# Fitting a minibinder to a putative 3-methyladenine DNA glycosylase

The site on this putative 3-methyladenine DNA glycosylase mixes exposed aromatic and aliphatic side chains with arginines, lysines and polar backbone. A binder must cover the nonpolar patches while replacing the hydrogen bonds that nearby polar groups would otherwise make with water. The structures and binding effects described here are all computed, not measured.

Target sequence: MPDRLRRSFFRKPADRLAADLLGQRLVRAHRGHRRAGIIVETEAYLGTIDAAAHTYQGRRTPRNEAMYADAGHAYVYFTYGMHHCMNVVAHSADTPEAVLIRALEPAEGLEAIRRRRPKARRDTDLTSGPAKLCAALDIDRKLNAADLTSSTRLWIEPGHTITPDRIVRTPRIGIDYAAEWTEKPLRFCLRNHPHLSRPAP

Starting 73-residue minibinder: MGEYADQLVARVLKEGVSREVLKLFNTEDLKFILMDAQGKMVDGDFLEEESRKKFEKIIKLAKEELAELEAQQ

The two are predicted to dock like this:
Amino acid sequence: MPDRLRRSFFRKPADRLAADLLGQRLVRAHRGHRRAGIIVETEAYLGTIDAAAHTYQGRRTPRNEAMYADAGHAYVYFTYGMHHCMNVVAHSADTPEAVLIRALEPAEGLEAIRRRRPKARRDTDLTSGPAKLCAALDIDRKLNAADLTSSTRLWIEPGHTITPDRIVRTPRIGIDYAAEWTEKPLRFCLRNHPHLSRPAP
Amino acid sequence: MGEYADQLVARVLKEGVSREVLKLFNTEDLKFILMDAQGKMVDGDFLEEESRKKFEKIIKLAKEELAELEAQQ
């Protein structure tokens, strides 16, 4: 079995998991070929109380059903009719908290990553956003509800240990509709990292 | 709410970015479309420049349609 994060790593609140995922290695495998990136930016979605979450007020739809799976499952959705976003389910089964993976530093399979991102002007544009990283790593809805502790196609490996002083917390991006949740510091970034989707102060 | 707004924007993108398409939405849904598209522009996570230009156009046309509807009140 590949060296990977186990269920217990994911069984924690999404704000804790969002921080702990920084520095870990997201791996996409296809036909024996690996593509991987170091997670440099995440956002926590705190489930049914969170006005920005897909599961706000207990909403449960065919689209967001994966969020109700046990911690360590992927929730991958297609949006705007044009791209995917990948989330990691947190906490526990039937508690629909999740962490959005917002940006990676490319670490393995760079040639394959570049081929999938022909419009990228530089390597820091390859995986520096939720849609970008999904395109780069070939992550789509076929991987929705994948169990990251056992999947042969998508998982997370141990990476770098990140000390708390390297983590910057900011408000989440693009959620102006979420009332008092707009300002909560639920975006987690590696300080001054060149692969962030948006600078963090 | 974010999911609903994203779906409205997806419909506009699918049917075409035009005043004719935006006129099919009521005032409240136009506000959702505008806010969601503005949020996407702030995020900046576009795979292609053409997609960014479409979102810019949605914002422009949604503002114009909202202004017209409010003037009719």

Each variant is compared with the parent sequence, the best design so far. Mutations are always in the binder.

## Q7E

Binder Q7, in helix 1, makes no consistent contact with the target. Changing it to glutamate is predicted to be very harmful, leaving no reliable binding mode. The contacts do not explain why, although the added negative charge beside binder E3 and D6 might disturb the helix.

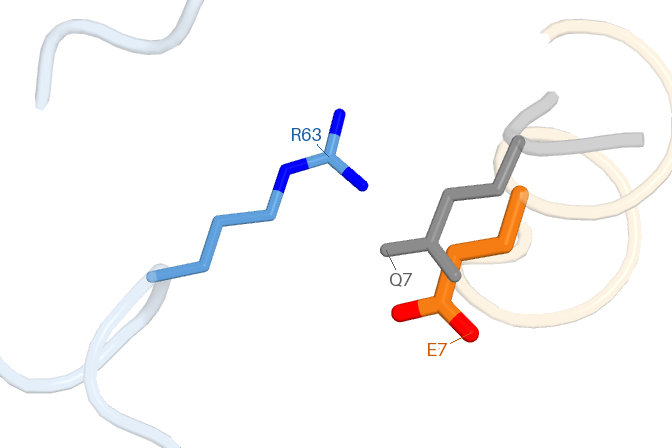
Q7E near target R63, with the old side chain in gray, the new one in orange and the target in blue. These views use one predicted model apiece and draw its polar contacts as dashes; some don't hold up in repeat predictions, and the text doesn't count them.

## L47R

Binder L47 reaches from a loop to rest against target A131, K132 and A135. The prediction for arginine here is severe harm: the binder cannot be placed with confidence. Leucine suits the small nonpolar surface of the alanines, whereas arginine probably brings unwelcome positive charge close to K132.

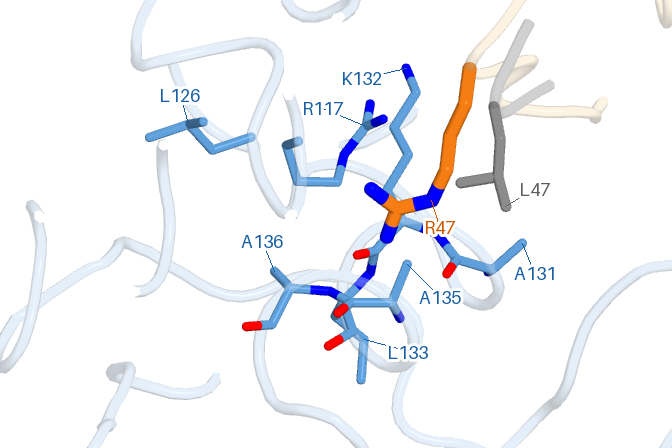
L47R overlaid on the parent's pose, near target A131, K132 and A135.

## K40Q

In helix 3, binder K40 lies against target Y80 and hydrogen-bonds to target H83. Glutamine is predicted to be highly harmful, and no dependable complex emerges. It can also donate hydrogen bonds, so the loss probably reflects lysine's longer reach or its charge.

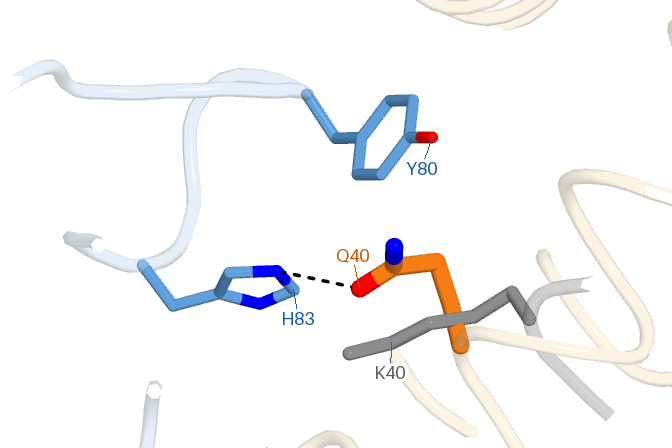
K40Q beside target Y80 and H83.

## V9W

Binder V9, in helix 1, touches target Y80. Enlarging it to tryptophan is predicted to be harmful. W9 still meets Y80, but the binder shifts: its D6 loses both packing and hydrogen bonding with that tyrosine, and its E3 no longer lies against target R63. The indole seems too bulky for the original arrangement.

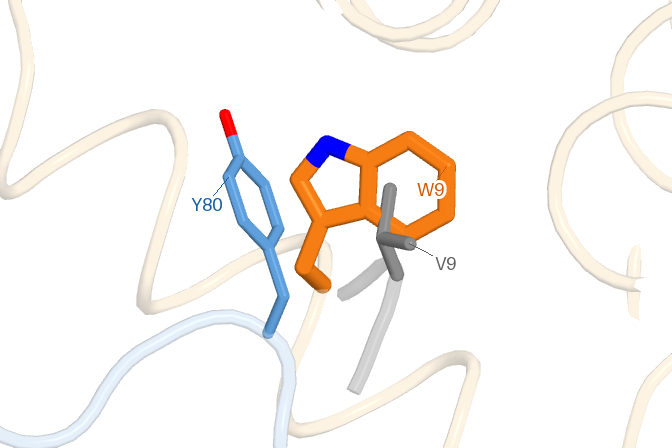
V9W beside target Y80.

## V42A

Binder V42, in helix 3, only grazes target I173 and R198. Trimming it to alanine is predicted to be helpful, and this variant becomes the parent sequence. The backbone of A42 now hydrogen-bonds to R198. Removing the branched side chain may give the arginine room to approach, and alanine also favors helices more than valine does.

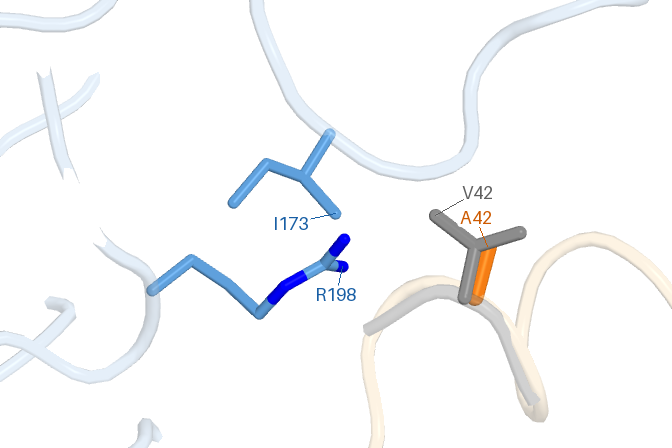
V42A near target I173 and R198.

## E48S

Binder E48, a loop residue, leans on target K119. Serine is predicted to do great harm, with no credible placement of the binder. It probably falls short of the lysine, and it removes a negative charge that complements this basic region.

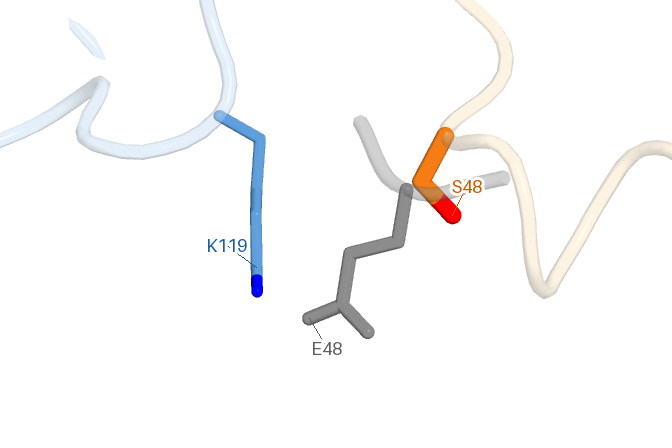
E48S overlaid on the parent's pose, near target K119.

## D43W

From helix 3, binder D43 forms a salt bridge with target R102 and touches target I173. The tryptophan variant is predicted to be strongly harmful and yields no trustworthy pose. Loss of the ion pair and crowding by the large ring are both plausible causes, which this mutation cannot separate.

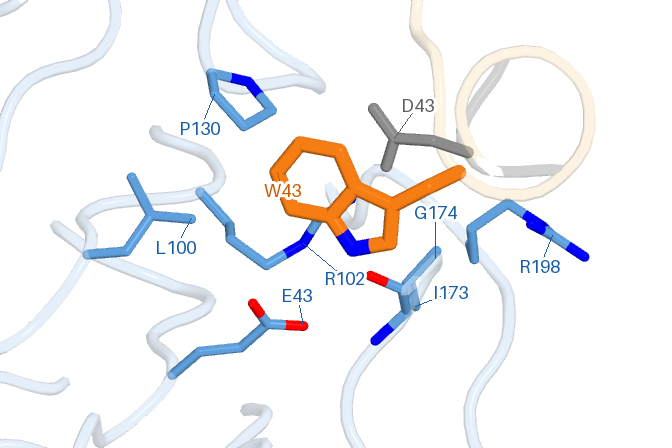
D43W overlaid on the parent's pose, near target R102, I173 and R198.

## F55L

Binder F55, in helix 4, sits against target Y80 and M82. Although leucine is also hydrophobic, it is predicted to be very harmful, and the binding mode becomes uncertain. The broad, flat face of phenylalanine may cover the tyrosine and methionine in a way that a smaller, branched group cannot.

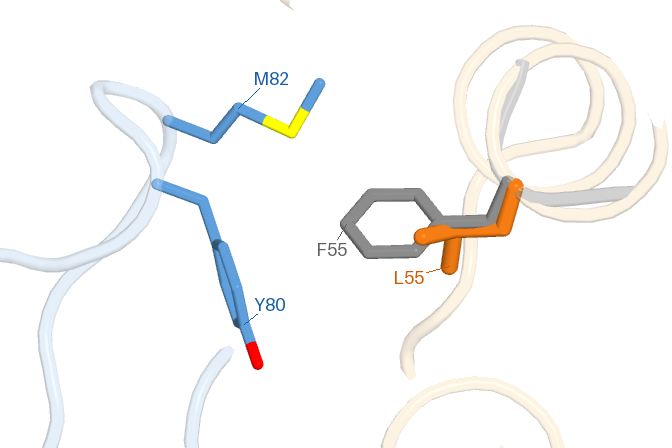
F55L overlaid on the parent's pose, beside target Y80 and M82.

## F55R

Arginine now replaces the same ring that spans target Y80 and M82. Large harm is predicted again. R55 keeps contact with M82 but not Y80, and binder D6 loses its hydrogen bonds to target T79 and Y80, along with its packing against Y80. New contacts, from binder D6, M35 and K40 to target T79, D176 and M82 respectively, do not compensate. A flexible, charged side chain appears to be a poor cover for this patch.

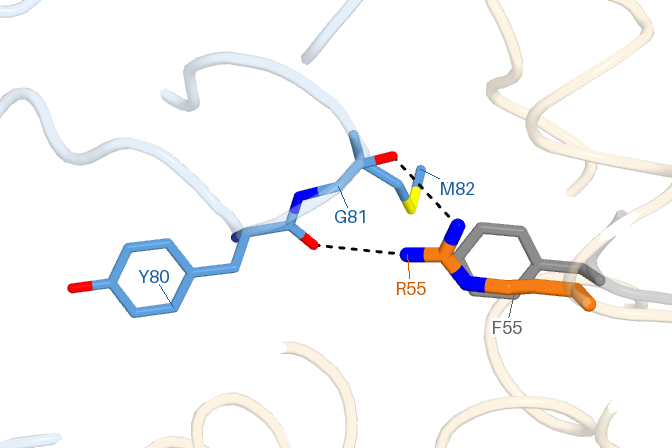
F55R near target Y80, G81 and M82.

## F55N

This variant exchanges binder F55, the partner of target Y80 and M82, for a small polar asparagine. It is predicted to be harmful, though less so than leucine or arginine. N55 has no lasting target contact, and the binder moves. Its L47 reaches target H83, while its D6 loses hydrogen bonds to target T79 and Y80, and its D36 loses the one to Y80. All three substitutions suggest that the aromatic ring matters, but the contacts do not explain why asparagine costs least.

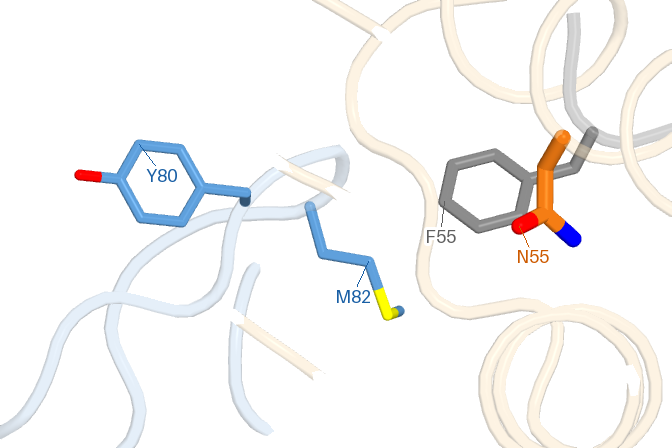
F55N near target Y80 and M82.

## D45I

In the parent sequence, binder loop residue D45 nestles against target G129, P130 and A131 and hydrogen-bonds to the backbone of A131 and K132. Isoleucine is predicted to be severely harmful, giving no convincing complex. These target residues lie at the start of a helix, where exposed backbone NH groups welcome a carboxylate. A hydrocarbon would cover them without accepting hydrogen bonds.

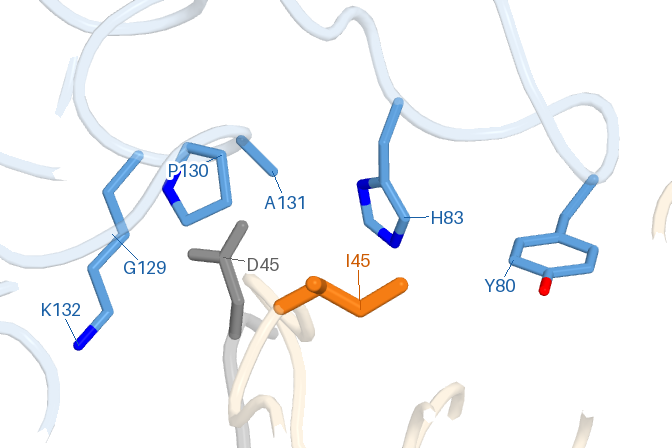
D45I near target G129, P130, A131 and K132.

## D45A

Alanine removes the carboxylate that binder D45 presents to the backbone of target A131 and K132. This too is predicted to be highly harmful, with the binder's position unresolved. Since alanine is small, crowding alone is unlikely to account for the sensitivity of this position.

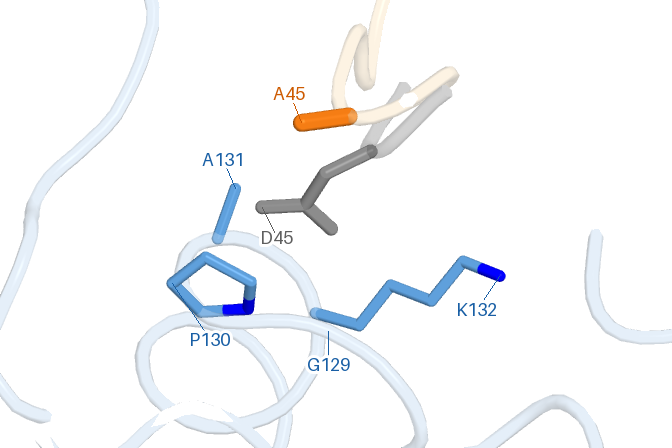
D45A near target G129, P130, A131 and K132.

## D45T

Threonine puts a hydroxyl where the carboxylate of binder D45 meets target A131 and K132. The predicted harm is again large, and no reliable pose results. Polarity alone seems insufficient. Taken together, the substitutions suggest that this helix end needs the charge and geometry of aspartate.

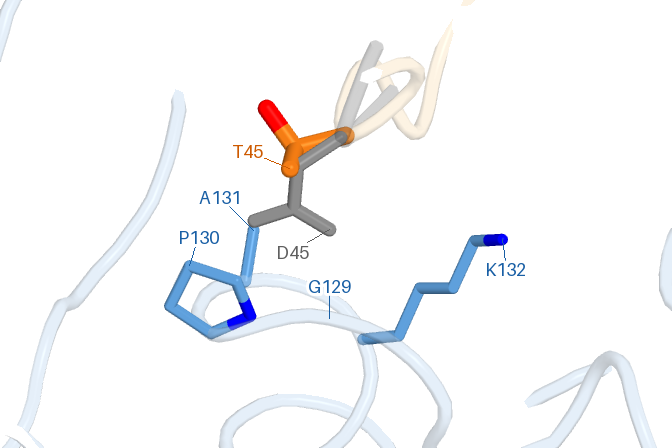
D45T near target G129, P130, A131 and K132.

## F46E

Binder F46, in the same loop, only brushes target K132. Glutamate is predicted to be very harmful, leaving no well-defined binding mode despite the nearby lysine. So slight a contact does not explain the result. The ring may instead support the loop that positions binder D45 and L47.

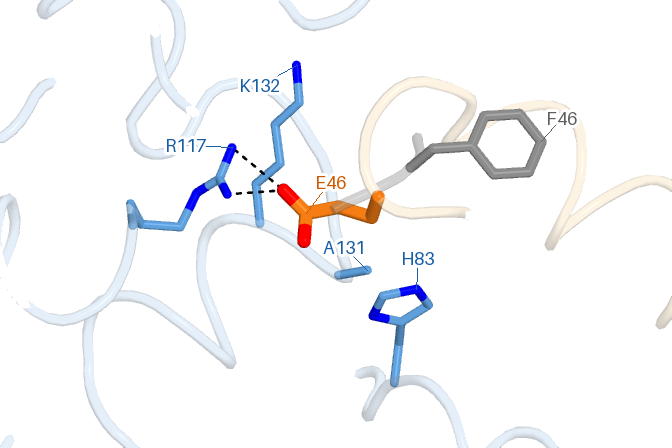
F46E near target H83, R117, A131 and K132.

## D6L

Binder D6, in helix 1, hydrogen-bonds to target T79 and Y80 and also lies against Y80. Leucine is predicted to be helpful, so D6L joins V42A in the parent sequence. L6 keeps the packing against Y80 without the hydrogen bonds. Elsewhere, binder M35 gains contact with target D176, and binder E3 stops packing against target R63, though their salt bridge remains. Nonpolar cover for the tyrosine probably outweighs hydrogen bonds that require stripping water from a carboxylate.

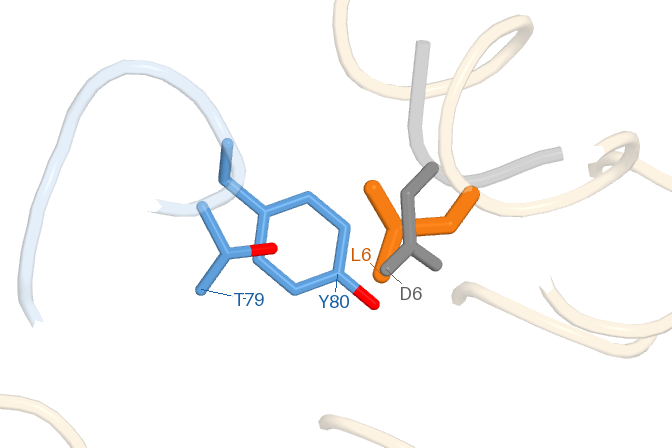
D6L beside target T79 and Y80.

## F32L

Binder F32, in helix 3, has no persistent contact with the target. Leucine is predicted to be harmless but no improvement, so the parent sequence keeps F32. L32 does not engage the target either, and it presumably fills the same hydrophobic role within the binder.

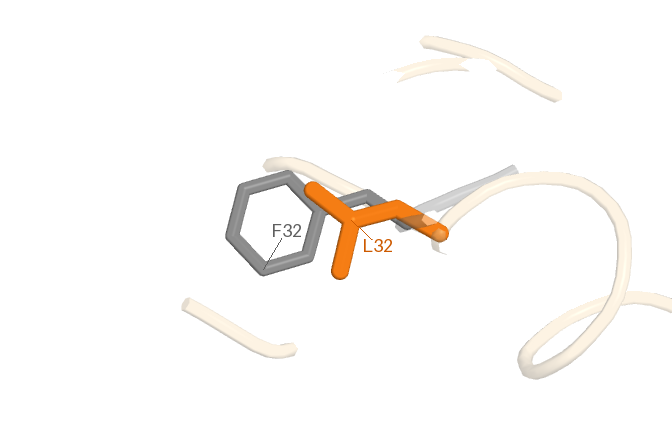
F32L, with no target residue close enough to be drawn.

## The final design

The best design is D6L+V42A. It is predicted to be far better than the starting sequence, and its interface is modelled with confidence.

Final sequence: MGEYALQLVARVLKEGVSREVLKLFNTEDLKFILMDAQGKMADGDFLEEESRKKFEKIIKLAKEELAELEAQQ

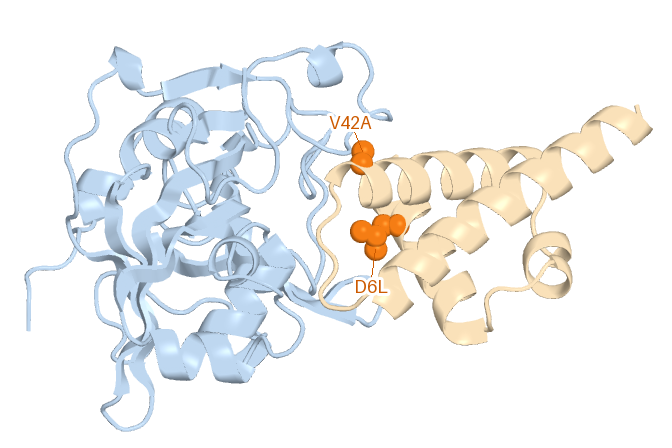
The final complex, with the target in pale blue, the binder in pale orange and the side chains changed by D6L+V42A as orange spheres.

## What this target wants

The predictions favor a largely nonpolar enclosure around target Y80 and M82. Binder L6, V9, L13 and F55 supply it, with D36 hydrogen-bonding to Y80 and K40 crossing that ring to reach target H83. Position 6 favors leucine over aspartate, position 9 valine over tryptophan, position 40 lysine over glutamine, and position 55 phenylalanine over every replacement tried.

Carboxylates are favored where they have specific partners: binder D43 with target R102, and binder D45 with the backbone of target A131 and K132. Beside them, binder L47 provides nonpolar contact with target A131 and A135, and a small alanine suits position 42.

The predictions argue against added bulk at 9 or 43, positive charge at 47 or 55, and loss of the acid at 45 or 48. They also disfavor glutamate at 7 or 46, so a residue with little target contact is not necessarily free to change.